# Antibody Fv variants against a Rhodobiaceae S4 domain protein

The binder, an antibody Fv, covered a surface made of short strands, a basic patch and a loop near the C-terminus of its target, an RNA-binding S4 domain-containing protein from a Rhodobiaceae bacterium. All structures and binding effects described here were computed rather than measured, and may be mistaken.

Target sequence: MLTTTDALAETISAQRVDLWLWHARFAPTRTRASAFVREGRVRINKVKAKRASALVRIGDVITFASPRDVRVIRVEAISDRRLGAPAAAELYTEVGESIPQHN

Starting design: VH: QVQLVQSGAEVKKPGSSVKVSCKASGYTSDFDLINWVRQAPGQGLEWMGRVLPLFGVTDYAEKFKKRVTITADKSTSTAYMELSSLRSEDTAVYYCARRDIWYDEEEYWGQGTLVTVSS VL: EIVLTQSPDFQSVTPKEKVTITCSANSAVSNVYWYQQKPDQSPKLWVHGTSNLASGVPSRFSGSGSGTDFTLTINSLEAEDAATYYCHHRSRSPLTFGGGTKVEIK

The predicted pose of the binder on its target:
Amino acid sequence: MLTTTDALAETISAQRVDLWLWHARFAPTRTRASAFVREGRVRINKVKAKRASALVRIGDVITFASPRDVRVIRVEAISDRRLGAPAAAELYTEVGESIPQHN
Amino acid sequence: QVQLVQSGAEVKKPGSSVKVSCKASGYTSDFDLINWVRQAPGQGLEWMGRVLPLFGVTDYAEKFKKRVTITADKSTSTAYMELSSLRSEDTAVYYCARRDIWYDEEEYWGQGTLVTVSS
Amino acid sequence: EIVLTQSPDFQSVTPKEKVTITCSANSAVSNVYWYQQKPDQSPKLWVHGTSNLASGVPSRFSGSGSGTDFTLTINSLEAEDAATYYCHHRSRSPLTFGGGTKVEIK
């Protein structure tokens, strides 16, 4: 396009990791997402998330130990609501290999 | 920078078990992923399984799932592979290999541990 | 289980000639990793992410491919390249290796 004024984009917002996990469908509810953080299952950029309110931003990498597998994912977008499965998958990309858990 | 030192060679009888250790010296990371790979004499590489010590997660090849146990002790930076019900076909060099689950460009291998199973 | 089939099993090659090693998967993989192993030594990561040379690997090596078909190439064989080469995938468990390709100097 001919003008780049709109390309001087707004400051990228941050979102609580429990909300982001819920919006991206890594947890069935926000309460369950918060529990995953409190159980020590979530790291943001390799640092353990101490609180469910810890912030994620586009470009952050989350290591997440779900009951099914361990995932290493990059935040590609932040949504203001929980999305359906196809759209939720667009919020992130896989960075590392997933490791299945027995059960 | 990182060295993996494995326990020494072992001679075992069929039906027994072996436990091979793999100690990392130098840098340790919460994101180390430890793989175990074996190689029978004159044969190729065979993946056995892995452990991610950060979460205590293990993953085994189906062929070994009933006989292998892979563990890690973060306090000593040591991983272990135990193979039970040994057979002559288990004669092999056993390797541990370490990489960071986040990065795929660096990988460190132990020197290998020869396990000989003979009656 | 993803099976990786390497071809050829063995090559005896005149120095300075080109070596081509193929690795075919029975279903698509994200990337292939190549390892070099010399007798009585541990394997060494040689190429990661299909086409990225590991530290210290000479530029005469190259990796390529996608989907199910991957190639390791040595464009001008040197004596020190005589070794066995394995392809490997990490797309899903089990993390299998190809059967290996032994390269010798003719």

Numbering is sequential along each chain. Binder residues are marked VH or VL, and unmarked residues belong to the target. The basic patch comprised R41, R43 and K46, beside the strand residues V61, T63, A65, V70 and V72, while the C-terminal loop ran from V95 to H102. Each variant was made from the running best and compared with it.

## The C-terminal loop and its surroundings

With VH D59→M in place, the Fv was predicted to bind far worse. The aspartate, in CDR-H2, had rested against P100, and the variant could not be placed reliably on the target. A short, charged side chain may suit this spot better than a long, nonpolar one, although the contact alone did not explain so large a loss.

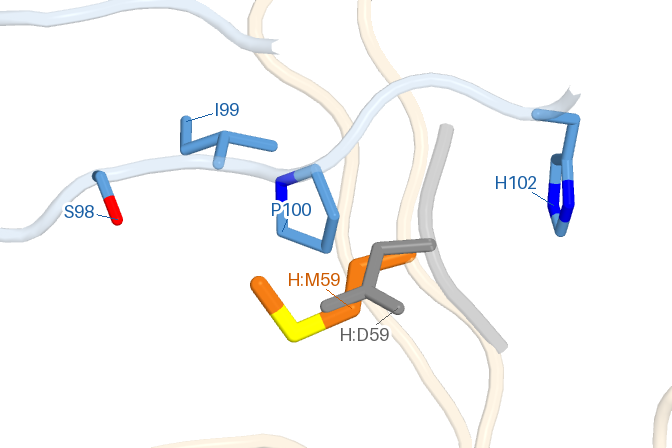
VH D59→M laid onto the earlier pose near S98, I99, P100 and H102, with the old side chain gray, the new one orange and target residues blue. Dashes in these pictures mark polar contacts in a single prediction; some don't hold up in repeat predictions, and the text doesn't count them.

For the variant combining VH F31→Y and VL R90→K, predicted binding deteriorated. VH F31, in CDR-H1, had lain against R43 and K46, and VL R90, in CDR-L3, against E97. Both swaps were conservative, one adding a hydroxyl and the other keeping the charge, yet no dependable model of the complex emerged. Their effects could not be separated.

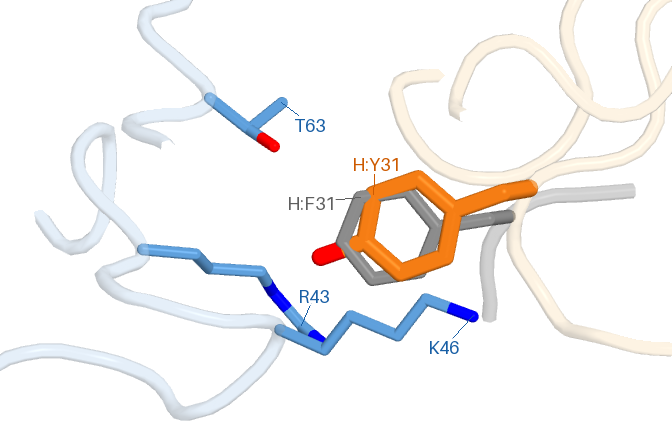
VH F31→Y shown with R43, K46 and T63.

Together, VH L33→A, VH R99→H and VL S93→T seemed to hurt modelled binding severely. VH L33 had contacted I99, VH R99 had formed a salt bridge with E97, and VL S93 had only grazed P100. The variant's position on the target was uncertain. Alanine offers less hydrophobic surface and histidine is short and mostly uncharged, so the grip on the loop may have loosened, but no single swap could be blamed.

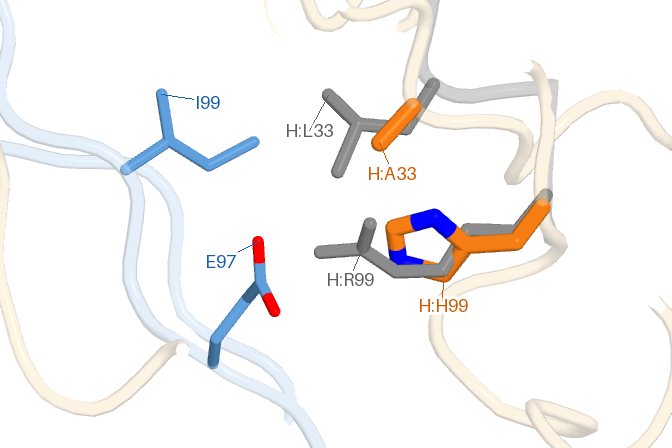
VH L33→A and VH R99→H laid onto the earlier pose beside E97 and I99.

With VH R99→Y, VH W102→V and VL S30→R, the Fv was expected to bind better. In CDR-H3, the tyrosine replaced the salt bridge to E97 with a hydrogen bond and close packing. The valine kept the tryptophan's contacts with K46 and V61 but gave up N45 and V72, while neighbouring VH Y103 came to lie against K46. In CDR-L1, where the serine had made no lasting contact, the longer arginine hydrogen-bonded to the G96 backbone. This variant became the running best, showing that the design could do without the VH R99 salt bridge.

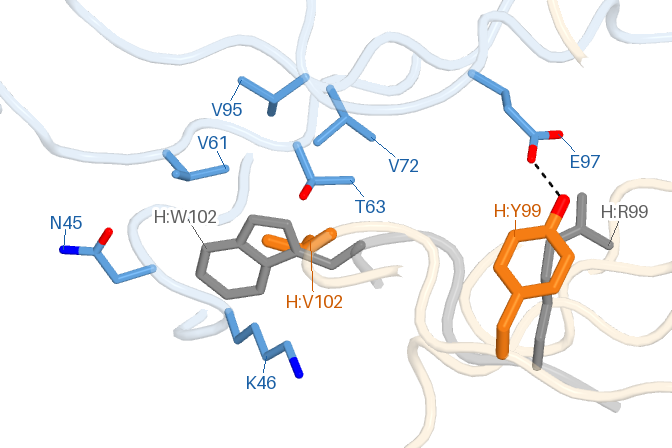
VH W102→V and VH R99→Y among N45, K46, V61, T63, V72, V95 and E97.

## The basic patch and adjoining strands

For VH F31→K, computed binding fell sharply. The phenylalanine had been nestled against R43, K46 and T63, and the lysine variant yielded no trustworthy arrangement of the complex. A positive charge placed next to basic target residues was probably repelled.

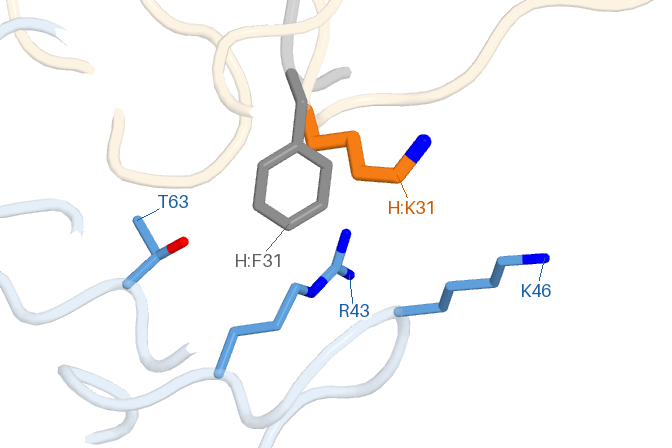
VH F31→K beside R43, K46 and T63.

The pairing of VH L54→A and VH I101→F appeared very damaging to predicted binding. VH L54 had only brushed R43 and T63, whereas VH I101 had sat against V72 and I99. No reliable binding geometry was found. A rigid ring may have crowded the space that held the isoleucine, though trimming the leucine could also have been responsible.

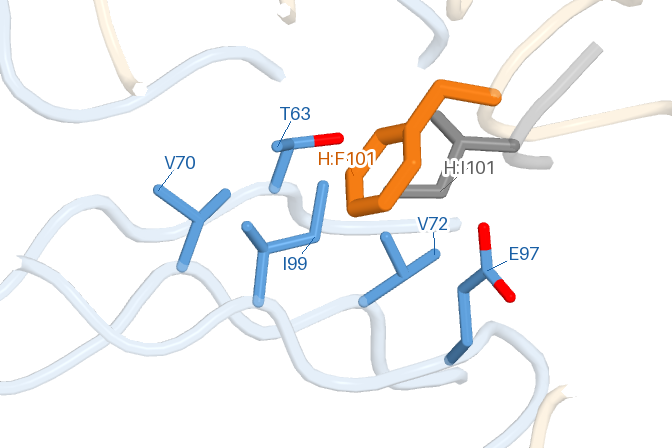
VH I101→F amid T63, V70, V72, E97 and I99.

With VH F31→D, the Fv was predicted to bind about as well as the running best, which was retained. The ring's packing against R43, K46 and T63 gave way to a salt bridge with K46, and VH D30 formed another with R43. Charge pairing apparently made up for the lost packing. Set beside the lysine result, this suggested that the site accepts an aromatic or acidic residue but resists a basic one.

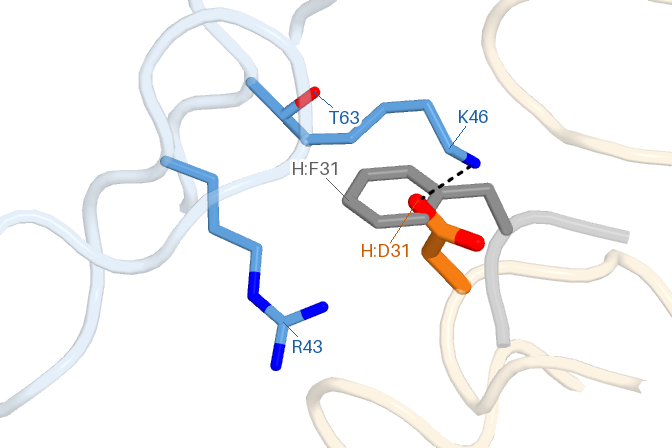
VH F31→D shown with R43, K46 and T63.

For VH Y103→D, modelled binding improved, and the swap was carried forward. The tyrosine had merely leaned on K46, whereas the aspartate formed a salt bridge with it, as VH D100 had done in the starting design. Elsewhere, VH L52 shifted from I99 to V70. The gain probably came from matching the patch's positive charge, here without sacrificing the VH F31 ring.

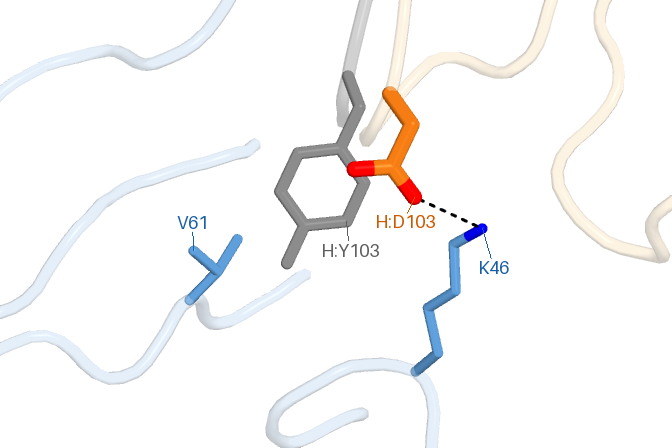
VH Y103→D near K46 and V61.

## CDR-H1 and CDR-H2

The combination of VH L33→T and VH G56→D seemed to help predicted binding and became the running best. The threonine lost the leucine's contact with I99, and VH position 56 made no persistent target contact before or after. However, VH L52 and VH V57 now met I99, and VH R50 hydrogen-bonded to the S98 backbone. The benefit was probably indirect, perhaps from the target loop settling closer to CDR-H2, and could not be assigned to either swap alone.

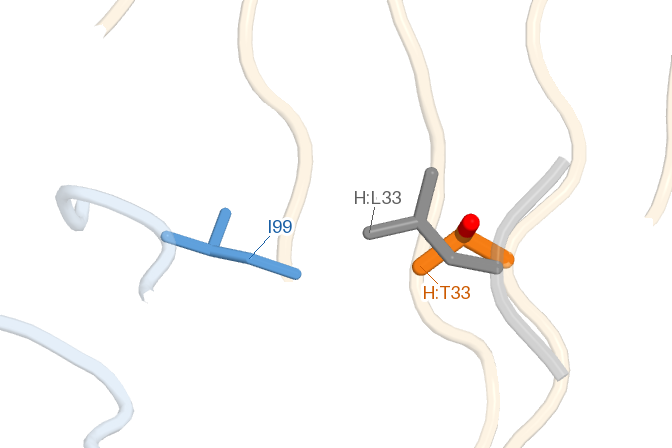
VH L33→T shown with I99.

With VH L54→K in place, the Fv was expected to bind far worse. The leucine had made only glancing contact with R43, yet the lysine variant could not be positioned with any certainty. As at VH position 31, a positive charge near the basic patch may have been repelled, though the leucine might also have helped shape its own loop.

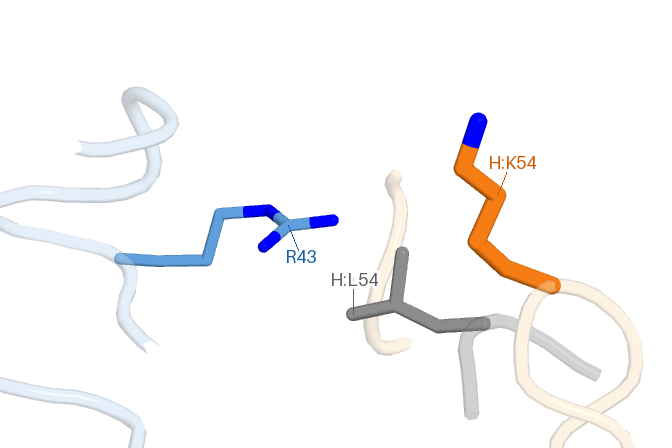
VH L54→K laid onto the earlier pose beside R43.

For VH V57→P, computed binding declined. Proline kept the valine's contacts with I99 and Q101 and also reached V70. In exchange, VH L52 lost V70, VH F55 lost T63, and the backbone hydrogen bond between VH I101 and E97 disappeared. Proline's constrained backbone may have distorted CDR-H2, so that a local gain cost more across the interface.

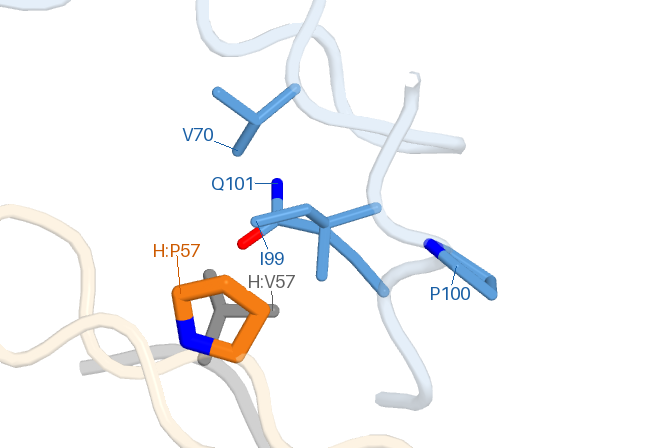
VH V57→P among V70, I99, P100 and Q101.

## The VL loops and nearby VH positions

VL L95→H appeared to harm predicted binding greatly. The leucine, in CDR-L3, had hardly reached E97, while the histidine pressed against it, and VH L54 gained contact with R43. But VH I101 lost both its packing and its backbone hydrogen bond with E97, and VH F55 left R41. The polar ring may have nudged E97 away from CDR-H3.

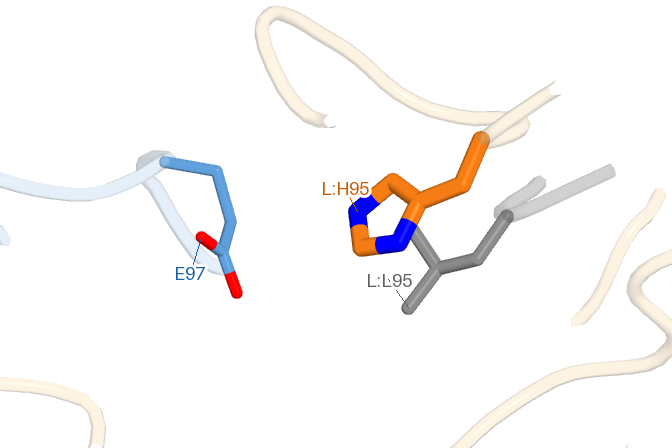
VL L95→H beside E97.

With VH T58→F and VL R90→N, the Fv was modelled as binding far worse. The threonine had lightly touched P100 and H102, and the arginine had lain along E97. No credible model of the complex was obtained. Losing a long, basic side chain beside the glutamate and adding bulk near the end of the loop were both plausible causes.

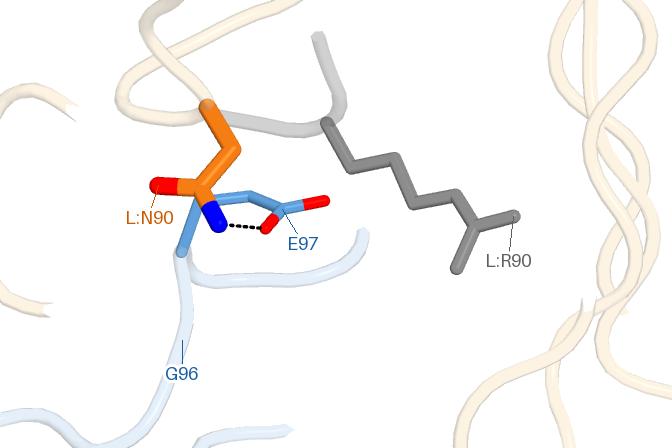
VL R90→N near G96 and E97.

For the variant with VH T33→V and VH D59→E, predicted binding weakened. Neither residue at VH position 33 held a stable target contact, and the glutamate met P100 as the aspartate had. The surrounding network changed, however. VL R30 gained a salt bridge with E97 and a hydrogen bond to the E94 backbone, while VH R50 lost its salt bridge to E97, VH Y99 its hydrogen bond to E97, and VH V57 its contact with I99. The new partner for E97 apparently did not compensate, and the responsible swap remained unclear.

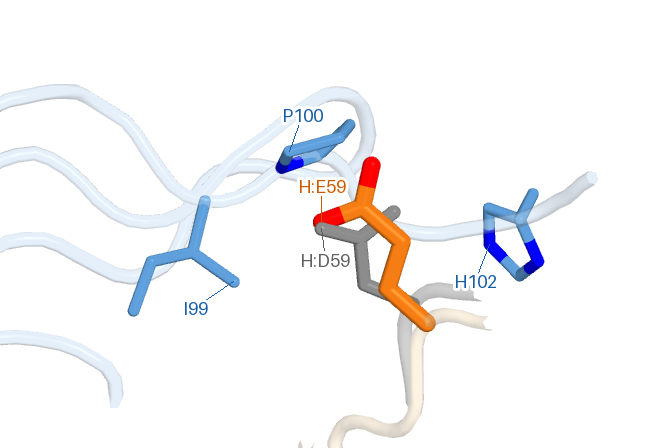
VH D59→E shown with I99, P100 and H102.

The reversion VL R30→S seemed to hurt computed binding. Serine did not keep the hydrogen bond to the G96 backbone, VH V57 lost I99, and VH I101 lost its packing and backbone hydrogen bond with E97. This isolated one of the three swaps adopted together earlier, and suggested that the arginine helped hold the target loop against VH.

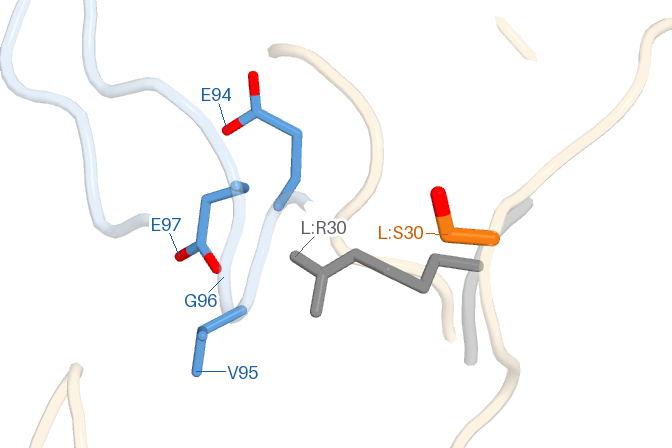
VL R30→S near E94, V95, G96 and E97.

With VH F31→Y and VH L54→F, the Fv was predicted to bind far worse. The tyrosine kept K46 and hydrogen-bonded to T63 but left R43, and the new phenylalanine lost the leucine's faint contact with R43. The Fv shifted on the target: VH V102 gained V61, but VH R50 parted from I99, VH L52 from V70 and VH F55 from R41. The added bulk at either position may have displaced it.

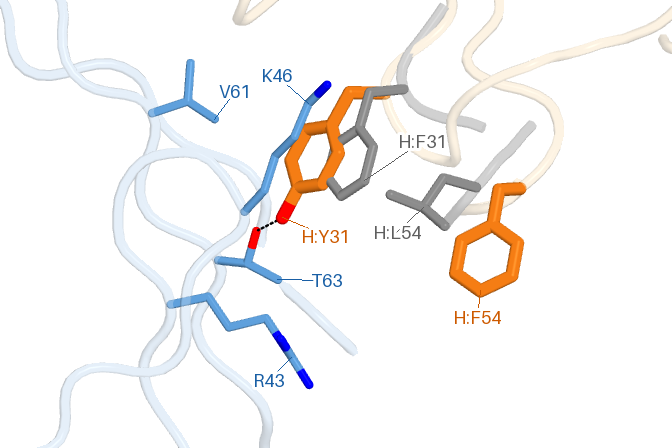
VH F31→Y and VH L54→F near R43, K46, V61 and T63, with the old binder laid onto the new pose.

## What the target wants from a binder

The overall best design carried VH L33→T, VH G56→D, VH R99→Y, VH W102→V, VH Y103→D and VL S30→R. Its interface was modelled with confidence, and it was predicted to bind far better than the starting design.

Final design: VH: QVQLVQSGAEVKKPGSSVKVSCKASGYTSDFDTINWVRQAPGQGLEWMGRVLPLFDVTDYAEKFKKRVTITADKSTSTAYMELSSLRSEDTAVYYCARYDIVDDEEEYWGQGTLVTVSS VL: EIVLTQSPDFQSVTPKEKVTITCSANSAVRNVYWYQQKPDQSPKLWVHGTSNLASGVPSRFSGSGSGTDFTLTINSLEAEDAATYYCHHRSRSPLTFGGGTKVEIK

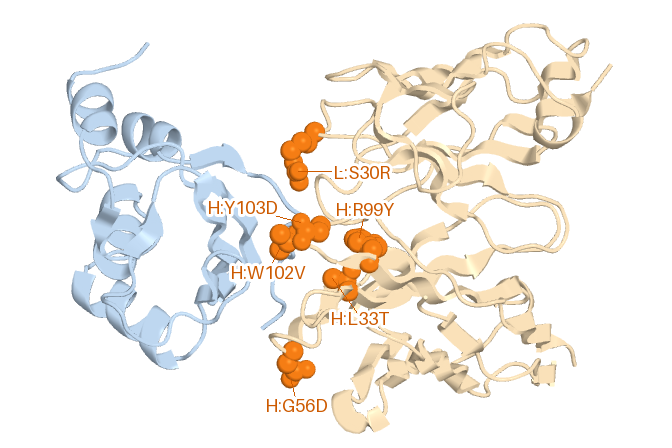
The final complex, with the target pale blue, the binder pale orange and side chains that differ from the start as orange spheres.

At the basic patch, the predictions favored acidic partners for K46, supplied by VH D100 and VH D103, with phenylalanine or aspartate at VH position 31. Over the strands and I99, the favored design used hydrophobic side chains: VH L52, VH F55, VH V57, VH I101 and VH V102. Along the C-terminal loop, it surrounded E97 with the basic VH R50 and VL R90 and the hydrogen-bonding VH Y99, and kept the short VH D59 against P100. It also held the loop's backbone, through VL R30 at G96, VH I101 at E97 and VH R50 at S98.

The predictions disfavored lysine at VH position 31 or 54, methionine at VH position 59, proline at VH position 57 and histidine at VL position 95. Every variant that replaced VH L54, VH D59 or VL R90 was predicted to bind worse, though most carried other swaps too. A new contact was no guarantee of a predicted gain, particularly when it came at the cost of the existing hold on E97.